Substitutions in a nanobody designed against a LysR family regulator

The target is a LysR family transcriptional regulator from Mitsuaria sp. TWR114.

Target sequence: MSLRHARVLLALRDTGNISAAADLLHVTQPAVSKTLAELEQGLGQTLFVRRGRNMQPTPLGRRLLVLAGKLDADLQRPPAMSPRWCAARPARCASVRPTQRSHACCPSRSPR

Starting nanobody, numbered sequentially along the chain: EVQLVESGGGLVQAGGSLRLSCVASGITISDRYMAWYRQPPGNERDWVATIYDTNILYADSVKGRFTVSRDNAKNTLYLQMNSLEPEDTATYYCWDRNNDIWGQGTLVTVSS

The two are predicted to dock like this:
């Protein structure tokens, strides 16, 4: 499962439909539908089903969403062996008071 | 305008067979991600089977008993249901995933 596949799964979980997931990811609806179909074909089972107004994950879909969440979280984490964007020059951290830094290198919060 | 019309439902005794049809207009089903769903009385709509290109996926509860096929000349999706059980009693719907369009459904009642 690639990062592209993982992000489609997470977008579908969060939006519940192909059109909204495509908007969130800034891609076309056919691209989202094809990416989902590739995963389902490779696994031999459907990953989302239509329930009520929204698509909901199947039991296999929920298991893949756990893996997709881990993959996405790992790629958002700074590389432990190459922290160039945080190293001797903390990016936006250096331009703010130390007490406003909520984590080591990358501001994810404003004062608000 | 995209329309899906299901037919072929009826009353059948356990162990019997029925073939459902879903006639599509406004789209060409040959290259579409299409699905069959069913809604048992008083319950939510459940996934039954999916077809995309030449790949068909079945819910575990129907594997080996139900067969999906497609007649591109008639623009019709079929669900052959064999070895029917009372638990198969439901309104059956076809669904076009790309357009999020449902048919009106056809009722299948399986008596013991």
């Amino acid at each position: 499962m690639s990062l592209r596949h993982a992000r489609v799964l997470l977008a579908l979980r969060d939006t519940g439909n192909i059109s909204a997931a495509a908007d969130l990811l800034h891609v076309t609806q056919p691209a989202v539908s094809k990416t989902l179909a590739e995963l389902e074909q490779g696994l031999g089972q459907t990953l989302f089903v239509r329930r009520g107004r929204n698509m909901q994950p199947t039991p296999l879909g929920r298991r893949l969403l756990v893996l997709a969440g881990k993959l996405d979280a790992d790629l958002q984490r700074p590389p432990a062996m190459s922290p160039r964007w945080c190293a001797a020059r903390p990016a936006r951290c250096a331009s703010v008071r130390p007490t406003q830094r909520s984590h080591a290198c990358c501001p994810s919060r404003s004062p608000r | 305008e995209v329309q899906l019309v299901e037919s072929g439902g009826g009353l059948v005794q356990a162990g019997g067979s029925l073939r459902l049809s879903c006639v599509a207009s406004g789209i060409t089903i040959s290259d579409r991600y299409m699905a069959w769903y069913r809604q048992p009385p008083g319950n939510e709509r459940d996934w039954v089977a999916t077809i995309y290109d030449t790949n068909i996926l079945y819910a575990d509860s129907v594997k080996g008993r139900f067969t999906v096929s497609r007649d591109n000349a008639k623009n019709t999706l079929y669900l052959q249901m064999n070895s029917l059980e009372p638990e198969d009693t439901a309104t059956y719907y076809c669904w076009d995933r790309n357009n999020d369009i449902w048919g009106q459904g056809t009722l299948v009642t399986v008596s013991s």

Every structure and change in binding described here is a computational prediction, not an experimental observation.

Design 1. Problem: Is the Trp95Gln variant predicted to bind less or more avidly than the starting nanobody? Solution: More avidly. In the binder's CDR3, Trp95 rests against target Arg50, which the smaller glutamine only grazes. Elsewhere, binder Tyr33 gains contact with target Leu36, binder Arg97 trades its hydrogen bonds to target Ser33 for one to the Phe48 backbone, and binder Asn55 loses its hydrogen bond to target Gln41. The gain may come from this rearrangement more than from glutamine itself. This design becomes the parent sequence.

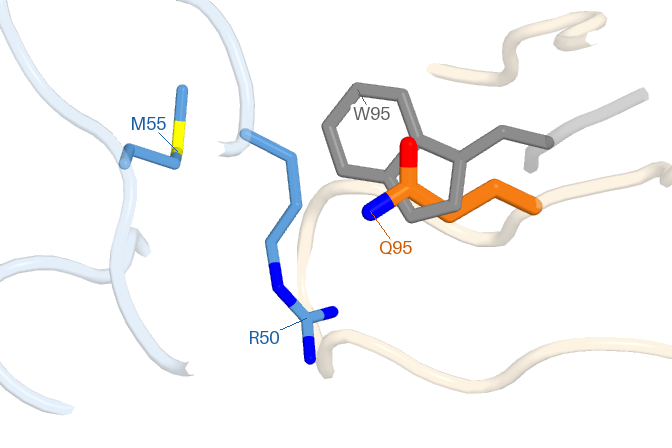
Trp95Gln beside target Arg50 and Met55, with the old side chain gray, the new one orange and target residues blue. In every panel, a dashed line is a polar contact in that particular model; the description keeps to bonds found in a majority of the models.

Design 2. Problem: Does Asn98Met + Asp100Leu strengthen binding? Solution: No, predicted binding is far weaker. In CDR3, Asn98 hydrogen-bonds to target Ser33 and Asp100 forms a salt bridge with target Arg50. The hydrophobic replacements cannot reproduce these polar interactions, and the variant has no reliable placement on the target. Either substitution, or both, could be responsible.

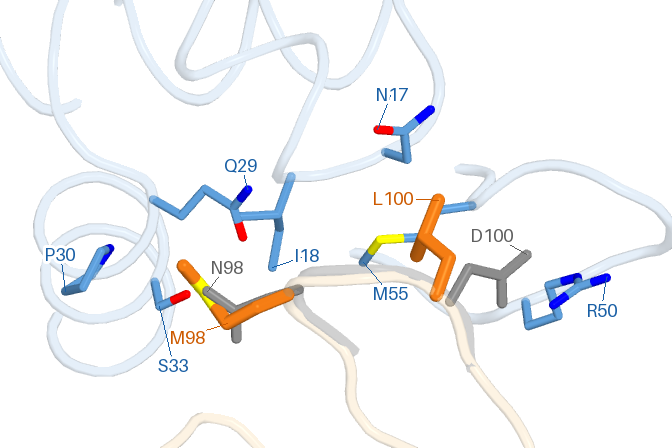
Asn98Met + Asp100Leu overlaid on the parent's pose, near target Ser33 and Arg50.

Design 3. Problem: Would you expect Tyr33Arg to destabilise the complex? Solution: Yes, the modelled complex is greatly destabilised. Tyr33, in CDR1, lies against target Ser33, Leu36, Ala37 and Glu40, and hydrogen-bonds to that glutamate. Arginine could in principle pair with the acid, but no convincing complex emerges. A flexible, charged chain is probably a poor substitute for the ring's flat packing surface.

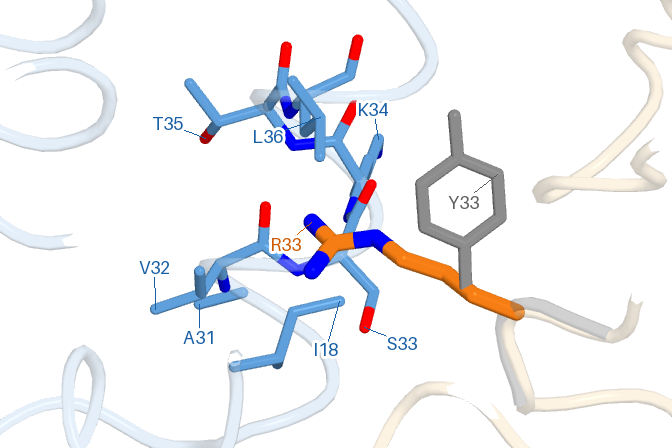
Tyr33Arg overlaid on the parent's pose, near target Ile18, Ser33 and Leu36.

Design 4. Problem: Would Tyr52Gly be a step backward? Solution: Yes, predicted binding worsens sharply. Tyr52, in CDR2, covers Lys34 and Ala37 on a target helix. With glycine there, the binder's position becomes uncertain. Removing the side chain likely sacrifices that packing and may also loosen the loop.

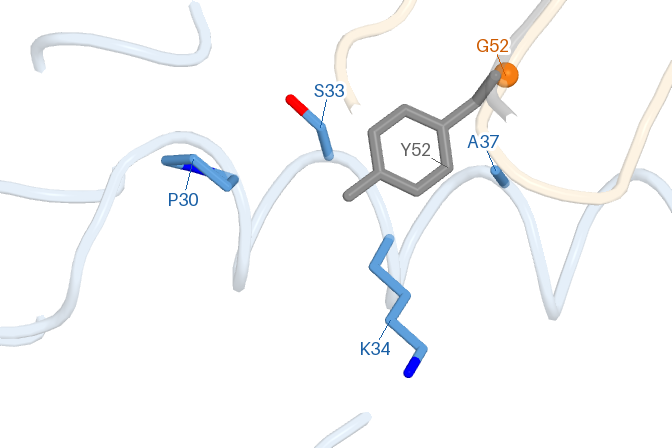
Tyr52Gly overlaid on the parent's pose, near target Lys34 and Ala37.

Design 5. Problem: Does the Asn98Phe variant bind less or more avidly than the parent sequence? Solution: Far less avidly, the model predicts. Phenylalanine puts a bulky, nonpolar ring where the binder's asparagine offers a hydrogen bond to target Ser33, and no dependable binding arrangement is found. Changing this CDR3 position is therefore enough to do harm even with binder Asp100 intact.

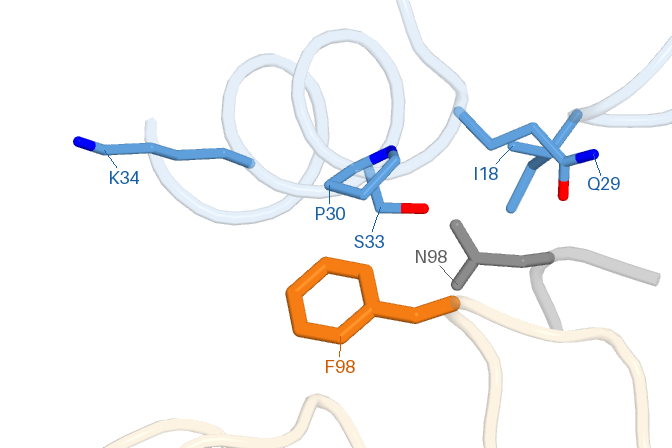
Asn98Phe with target Gln29, Pro30 and Ser33.

Design 6. Problem: Does Asp100Tyr strengthen binding? Solution: No, computed binding gets much weaker. Binder Asp100 supplies a negative charge opposite target Arg50. Tyrosine can stack against arginine but cannot form a salt bridge, and the variant cannot be placed with confidence. The lost charge is a plausible cause, though added bulk may contribute.

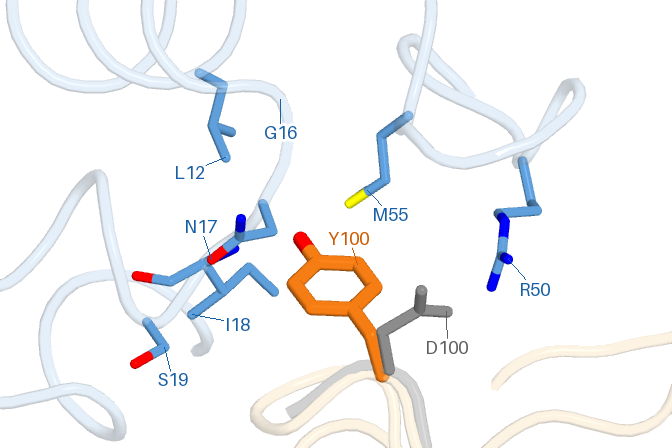
Asp100Tyr overlaid on the parent's pose, near target Asn17, Ile18 and Arg50.

Design 7. Problem: Would you expect Asn98Ser to destabilise the complex? Solution: Yes, the prediction is a large loss of stability. Serine is small and polar and might seem able to inherit the hydrogen bond to target Ser33, yet the model settles on no clear complex. Polarity alone is apparently insufficient at binder position 98, where the reach and geometry of the amide may matter.

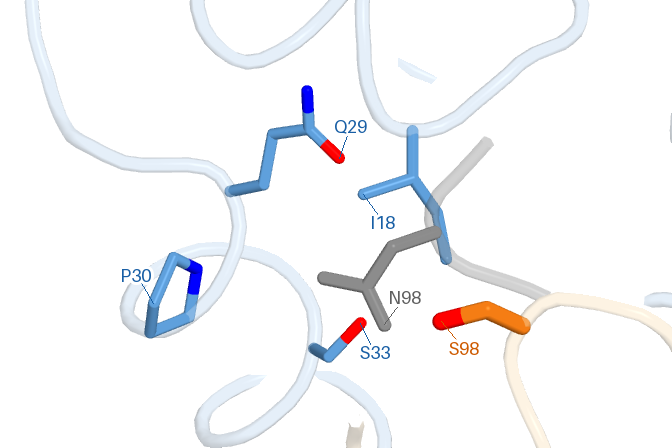
Asn98Ser with target Gln29, Pro30 and Ser33.

Design 8. Problem: Would Arg97Gly be a step backward? Solution: No, it is a predicted step forward. Arg97, in CDR3, forms a salt bridge with target Glu40 and a hydrogen bond to the backbone of target Phe48. Glycine gives up both and merely brushes target Ile18, while binder Tyr33 loses contact with target Ala37. These losses do not explain the improvement. Perhaps a long side chain is costly to accommodate here, or glycine lets the loop relax. The parent sequence now carries Trp95Gln + Arg97Gly.

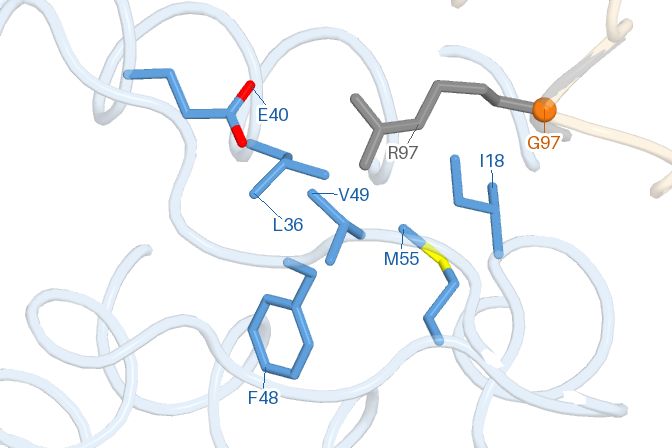
Arg97Gly with target Ile18, Glu40 and Phe48.

Design 9. Problem: Is the Tyr33Thr + Tyr52His variant expected to bind less or more avidly than the parent sequence? Solution: Much less avidly. Binder Tyr33 now sits against target Ile18, Ser33, Leu36 and Glu40, keeping its hydrogen bond to the glutamate, while binder Tyr52 meets target Ser33, Lys34 and Ala37. The variant has no trustworthy fit. Both replacements are smaller and probably cover the helix less well, though their effects cannot be separated.

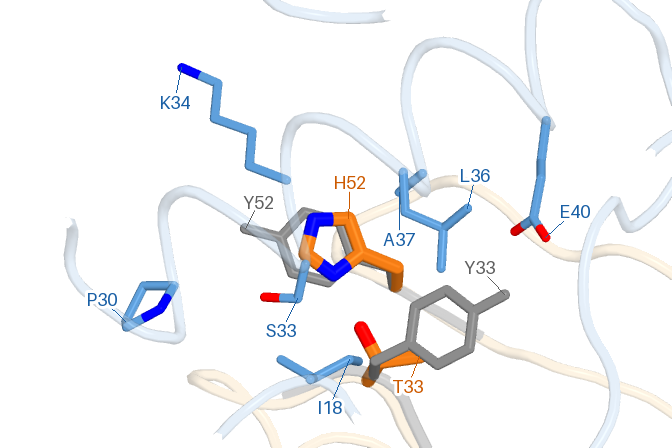
Tyr33Thr + Tyr52His overlaid on the parent's pose, near target Lys34, Leu36, Ala37 and Glu40.

Design 10. Problem: Does Asn98Asp strengthen binding? Solution: No, modelled binding falls steeply. Aspartate has nearly the shape of asparagine, but exchanges a neutral amide for a charged group that cannot donate a hydrogen bond. The binding geometry becomes unresolved. Together with the phenylalanine and serine results, this suggests that the contact with target Ser33 needs a donor at the right distance.

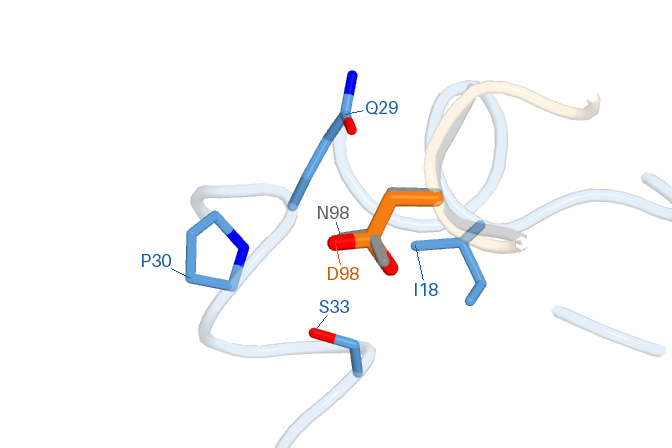
Asn98Asp overlaid on the parent's pose, near target Gln29 and Ser33.

Design 11. Problem: Would you expect Tyr33Lys to destabilise the complex? Solution: Yes, severely, according to the prediction. Lysine offers a positive charge to target Glu40 but removes the ring that meets target Ile18 and Leu36, and no credible docking results. As with arginine, a complementary charge seems unable to replace tyrosine's combination of packing and hydrogen bonding.

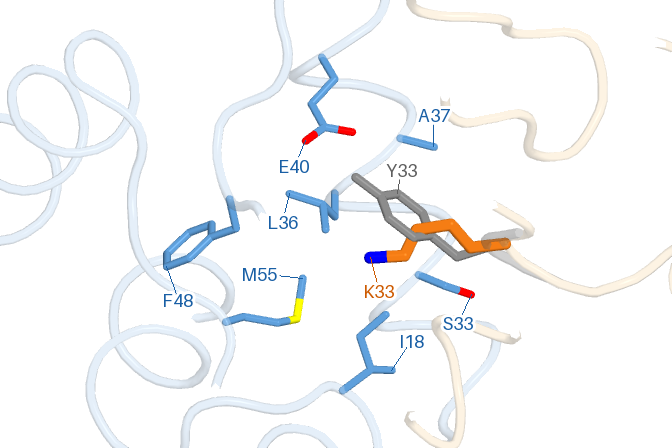
Tyr33Lys overlaid on the parent's pose, near target Ile18, Leu36 and Glu40.

Design 12. Problem: Would Leu57Tyr be a step backward? Solution: Yes, predicted binding is far worse. Leu57, in CDR2, nestles against target Glu40 and the loop residues Gly44, Gln45 and Thr46. With tyrosine, the model cannot position the binder reliably. The longer side chain and its polar tip may be hard to fit against this loop.

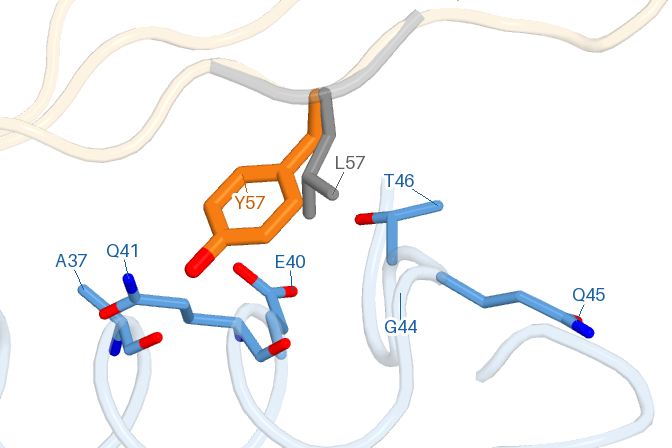
Leu57Tyr overlaid on the parent's pose, near target Glu40, Gly44, Gln45 and Thr46.

Design 13. Problem: Does the Arg32Asn + Gln95Trp variant bind less or more avidly than the parent sequence? Solution: Far more avidly, by prediction. In CDR1, Arg32 only skims target Gln29, and its replacement makes no lasting contact. In CDR3, the restored tryptophan turns a faint contact with target Arg50 into packing against both Arg50 and Met55. A broad ring suits those side chains, but neither substitution is tested alone here, so neither can take the credit. Since removing the same tryptophan helps in design 1, its value may depend on neighbours such as binder residue 97. Both substitutions enter the parent sequence.

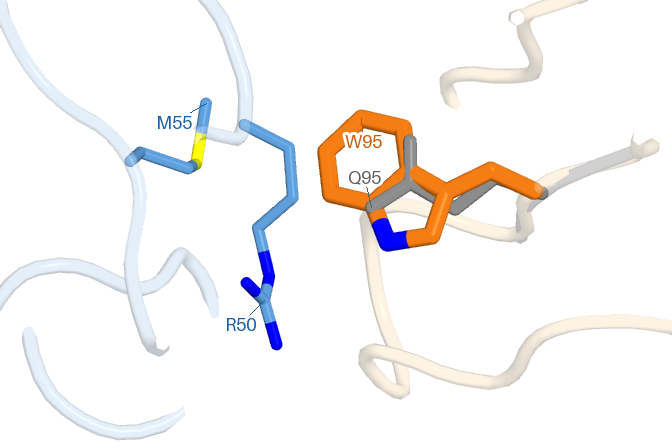
Gln95Trp with target Arg50 and Met55.

Design 14. Problem: Does Leu57Phe strengthen binding? Solution: No, predicted binding stays about the same. Phenylalanine touches target Glu40, Gly44, Gln45 and Thr46 just as leucine does. A ring can thus fit, which points to the hydroxyl as tyrosine's difficulty in design 12, although that design has a different parent. Leucine stays.

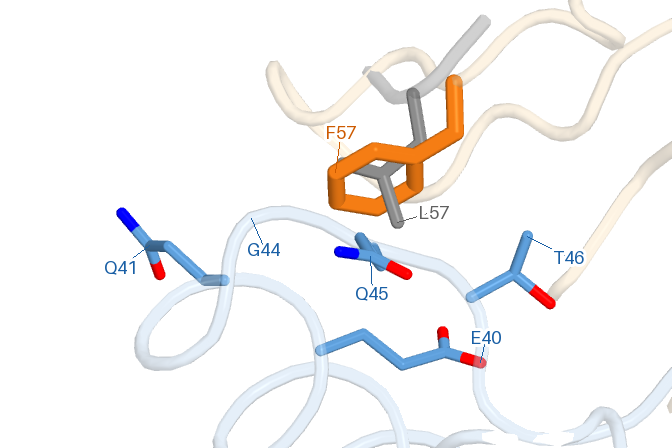
Leu57Phe with target Glu40, Gly44, Gln45 and Thr46.

Design 15. Problem: Would you expect Leu57Ile to destabilise the complex? Solution: No, computed stability is essentially unchanged. Isoleucine keeps leucine's packing partners. New hydrogen bonds link the backbone of binder Ile56 to target Gln41 and binder Asn98 to target Gln29, and binder Asp100 gains packing against target Arg50. These extra contacts bring no clear benefit, and the substitution is not carried forward.

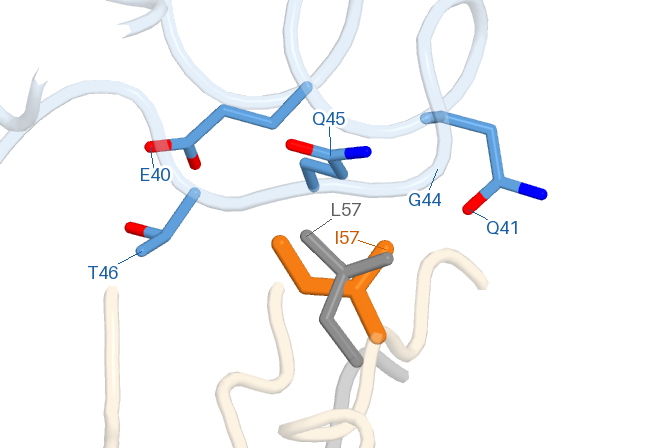
Leu57Ile with target Glu40, Gln41 and Thr46.

Design 16. Problem: Would Tyr33Trp be a step backward? Solution: Yes, a large one for predicted binding. Tryptophan is aromatic too, but it is bulkier and lacks the hydroxyl that tyrosine offers target Glu40. No well-defined complex forms in the model. The site beside target Ile18 and Leu36 appears to favor tyrosine's particular shape and hydrogen bond over aromatic character in general.

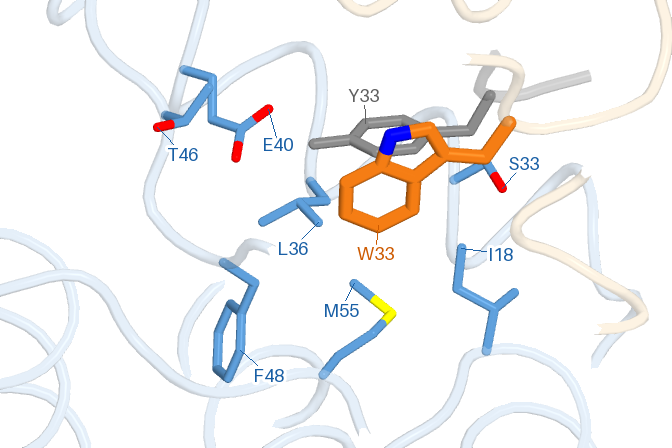
Tyr33Trp overlaid with target Ile18, Leu36 and Glu40.

Design 17. Problem: Is the Asp100Leu variant predicted to bind less or more avidly than the parent sequence? Solution: Far less avidly. Leucine leans on target Asn17, and binder Asn98 gains a hydrogen bond to target Gln29, but the salt bridge to target Arg50 is gone. Since tyrosine also fares badly here, the negative charge is probably what this position contributes.

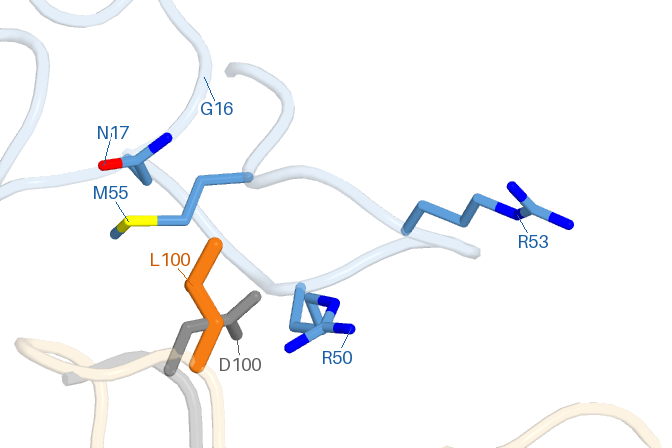
Asp100Leu with target Asn17 and Arg50.

Design 18. Problem: Does Asn99Arg strengthen binding? Solution: No, modelled binding hardly moves. Both side chains make only glancing contact with target Gln29. Although it lies between two sensitive CDR3 residues, this position seems too peripheral for the added length and charge to matter. The parent sequence keeps asparagine.

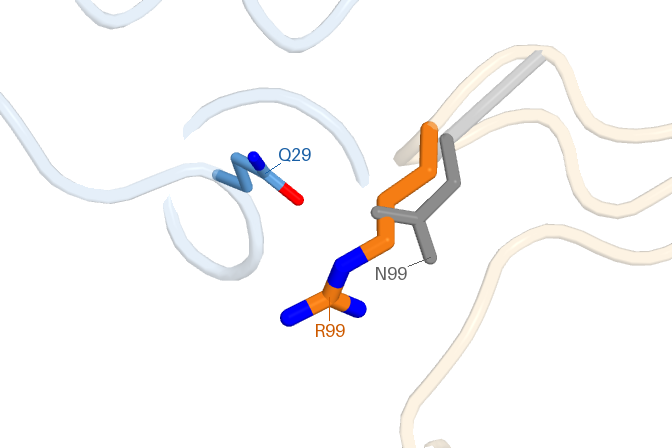
Asn99Arg with target Gln29.

Design 19. Problem: Would you expect Asn32His + Gly97Met to destabilise the complex? Solution: Yes, it is predicted to be less stable. Histidine in CDR1, like the asparagine it replaces, has no consistent target partner. Methionine in CDR3 reaches target Ile18, Ser33, Leu36 and Met55, and binder Asp46 gains a salt bridge with target Arg51. The added contacts do not account for the decline. A cost for bulk at binder position 97 would agree with design 8, but the histidine could also be responsible. Neither substitution is kept.

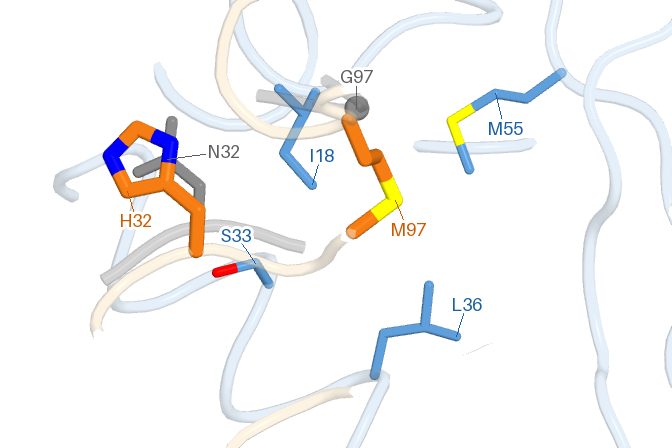
Asn32His + Gly97Met with target Ile18, Ser33, Leu36 and Met55.

The best overall is design 13, which has a confidently modelled interface and is predicted to bind far better than the starting nanobody. Because binder position 95 returns to tryptophan, its net change is just Arg32Asn + Arg97Gly.

Final sequence: EVQLVESGGGLVQAGGSLRLSCVASGITISDNYMAWYRQPPGNERDWVATIYDTNILYADSVKGRFTVSRDNAKNTLYLQMNSLEPEDTATYYCWDGNNDIWGQGTLVTVSS

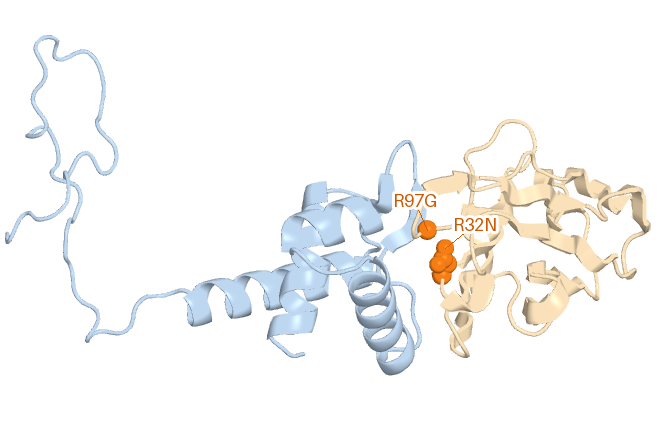
The final complex, with the target pale blue, the binder pale orange and the changes from the start, Arg32Asn + Arg97Gly, as orange spheres.

What does this target want from a binder? Along the target helix running through Ser33 and Glu40, the predictions favor tyrosines at binder positions 33 and 52. The first packs against target Ile18 and Leu36 and hydrogen-bonds to Glu40, while the second covers target Ser33, Lys34 and Ala37. They also favor asparagine at binder position 98 for its hydrogen bond to target Ser33, and a nonpolar side chain at binder position 57, where leucine, isoleucine and phenylalanine do about equally well.

Around target Arg50, the favored arrangement is a salt bridge from binder Asp100 and, in the final sequence's context, packing from binder Trp95. The binder's framework adds Tyr37 and Trp102 against that arginine and Trp47 against target Thr46 and Val49, though none of these is varied.

The predictions favor glycine over arginine at binder position 97, even at the price of a salt bridge, and tolerate arginine at 99. They argue against replacing binder Tyr33 or Asn98 even with similar residues, stripping the ring from Tyr52, putting tyrosine at 57, or removing the charge from Asp100.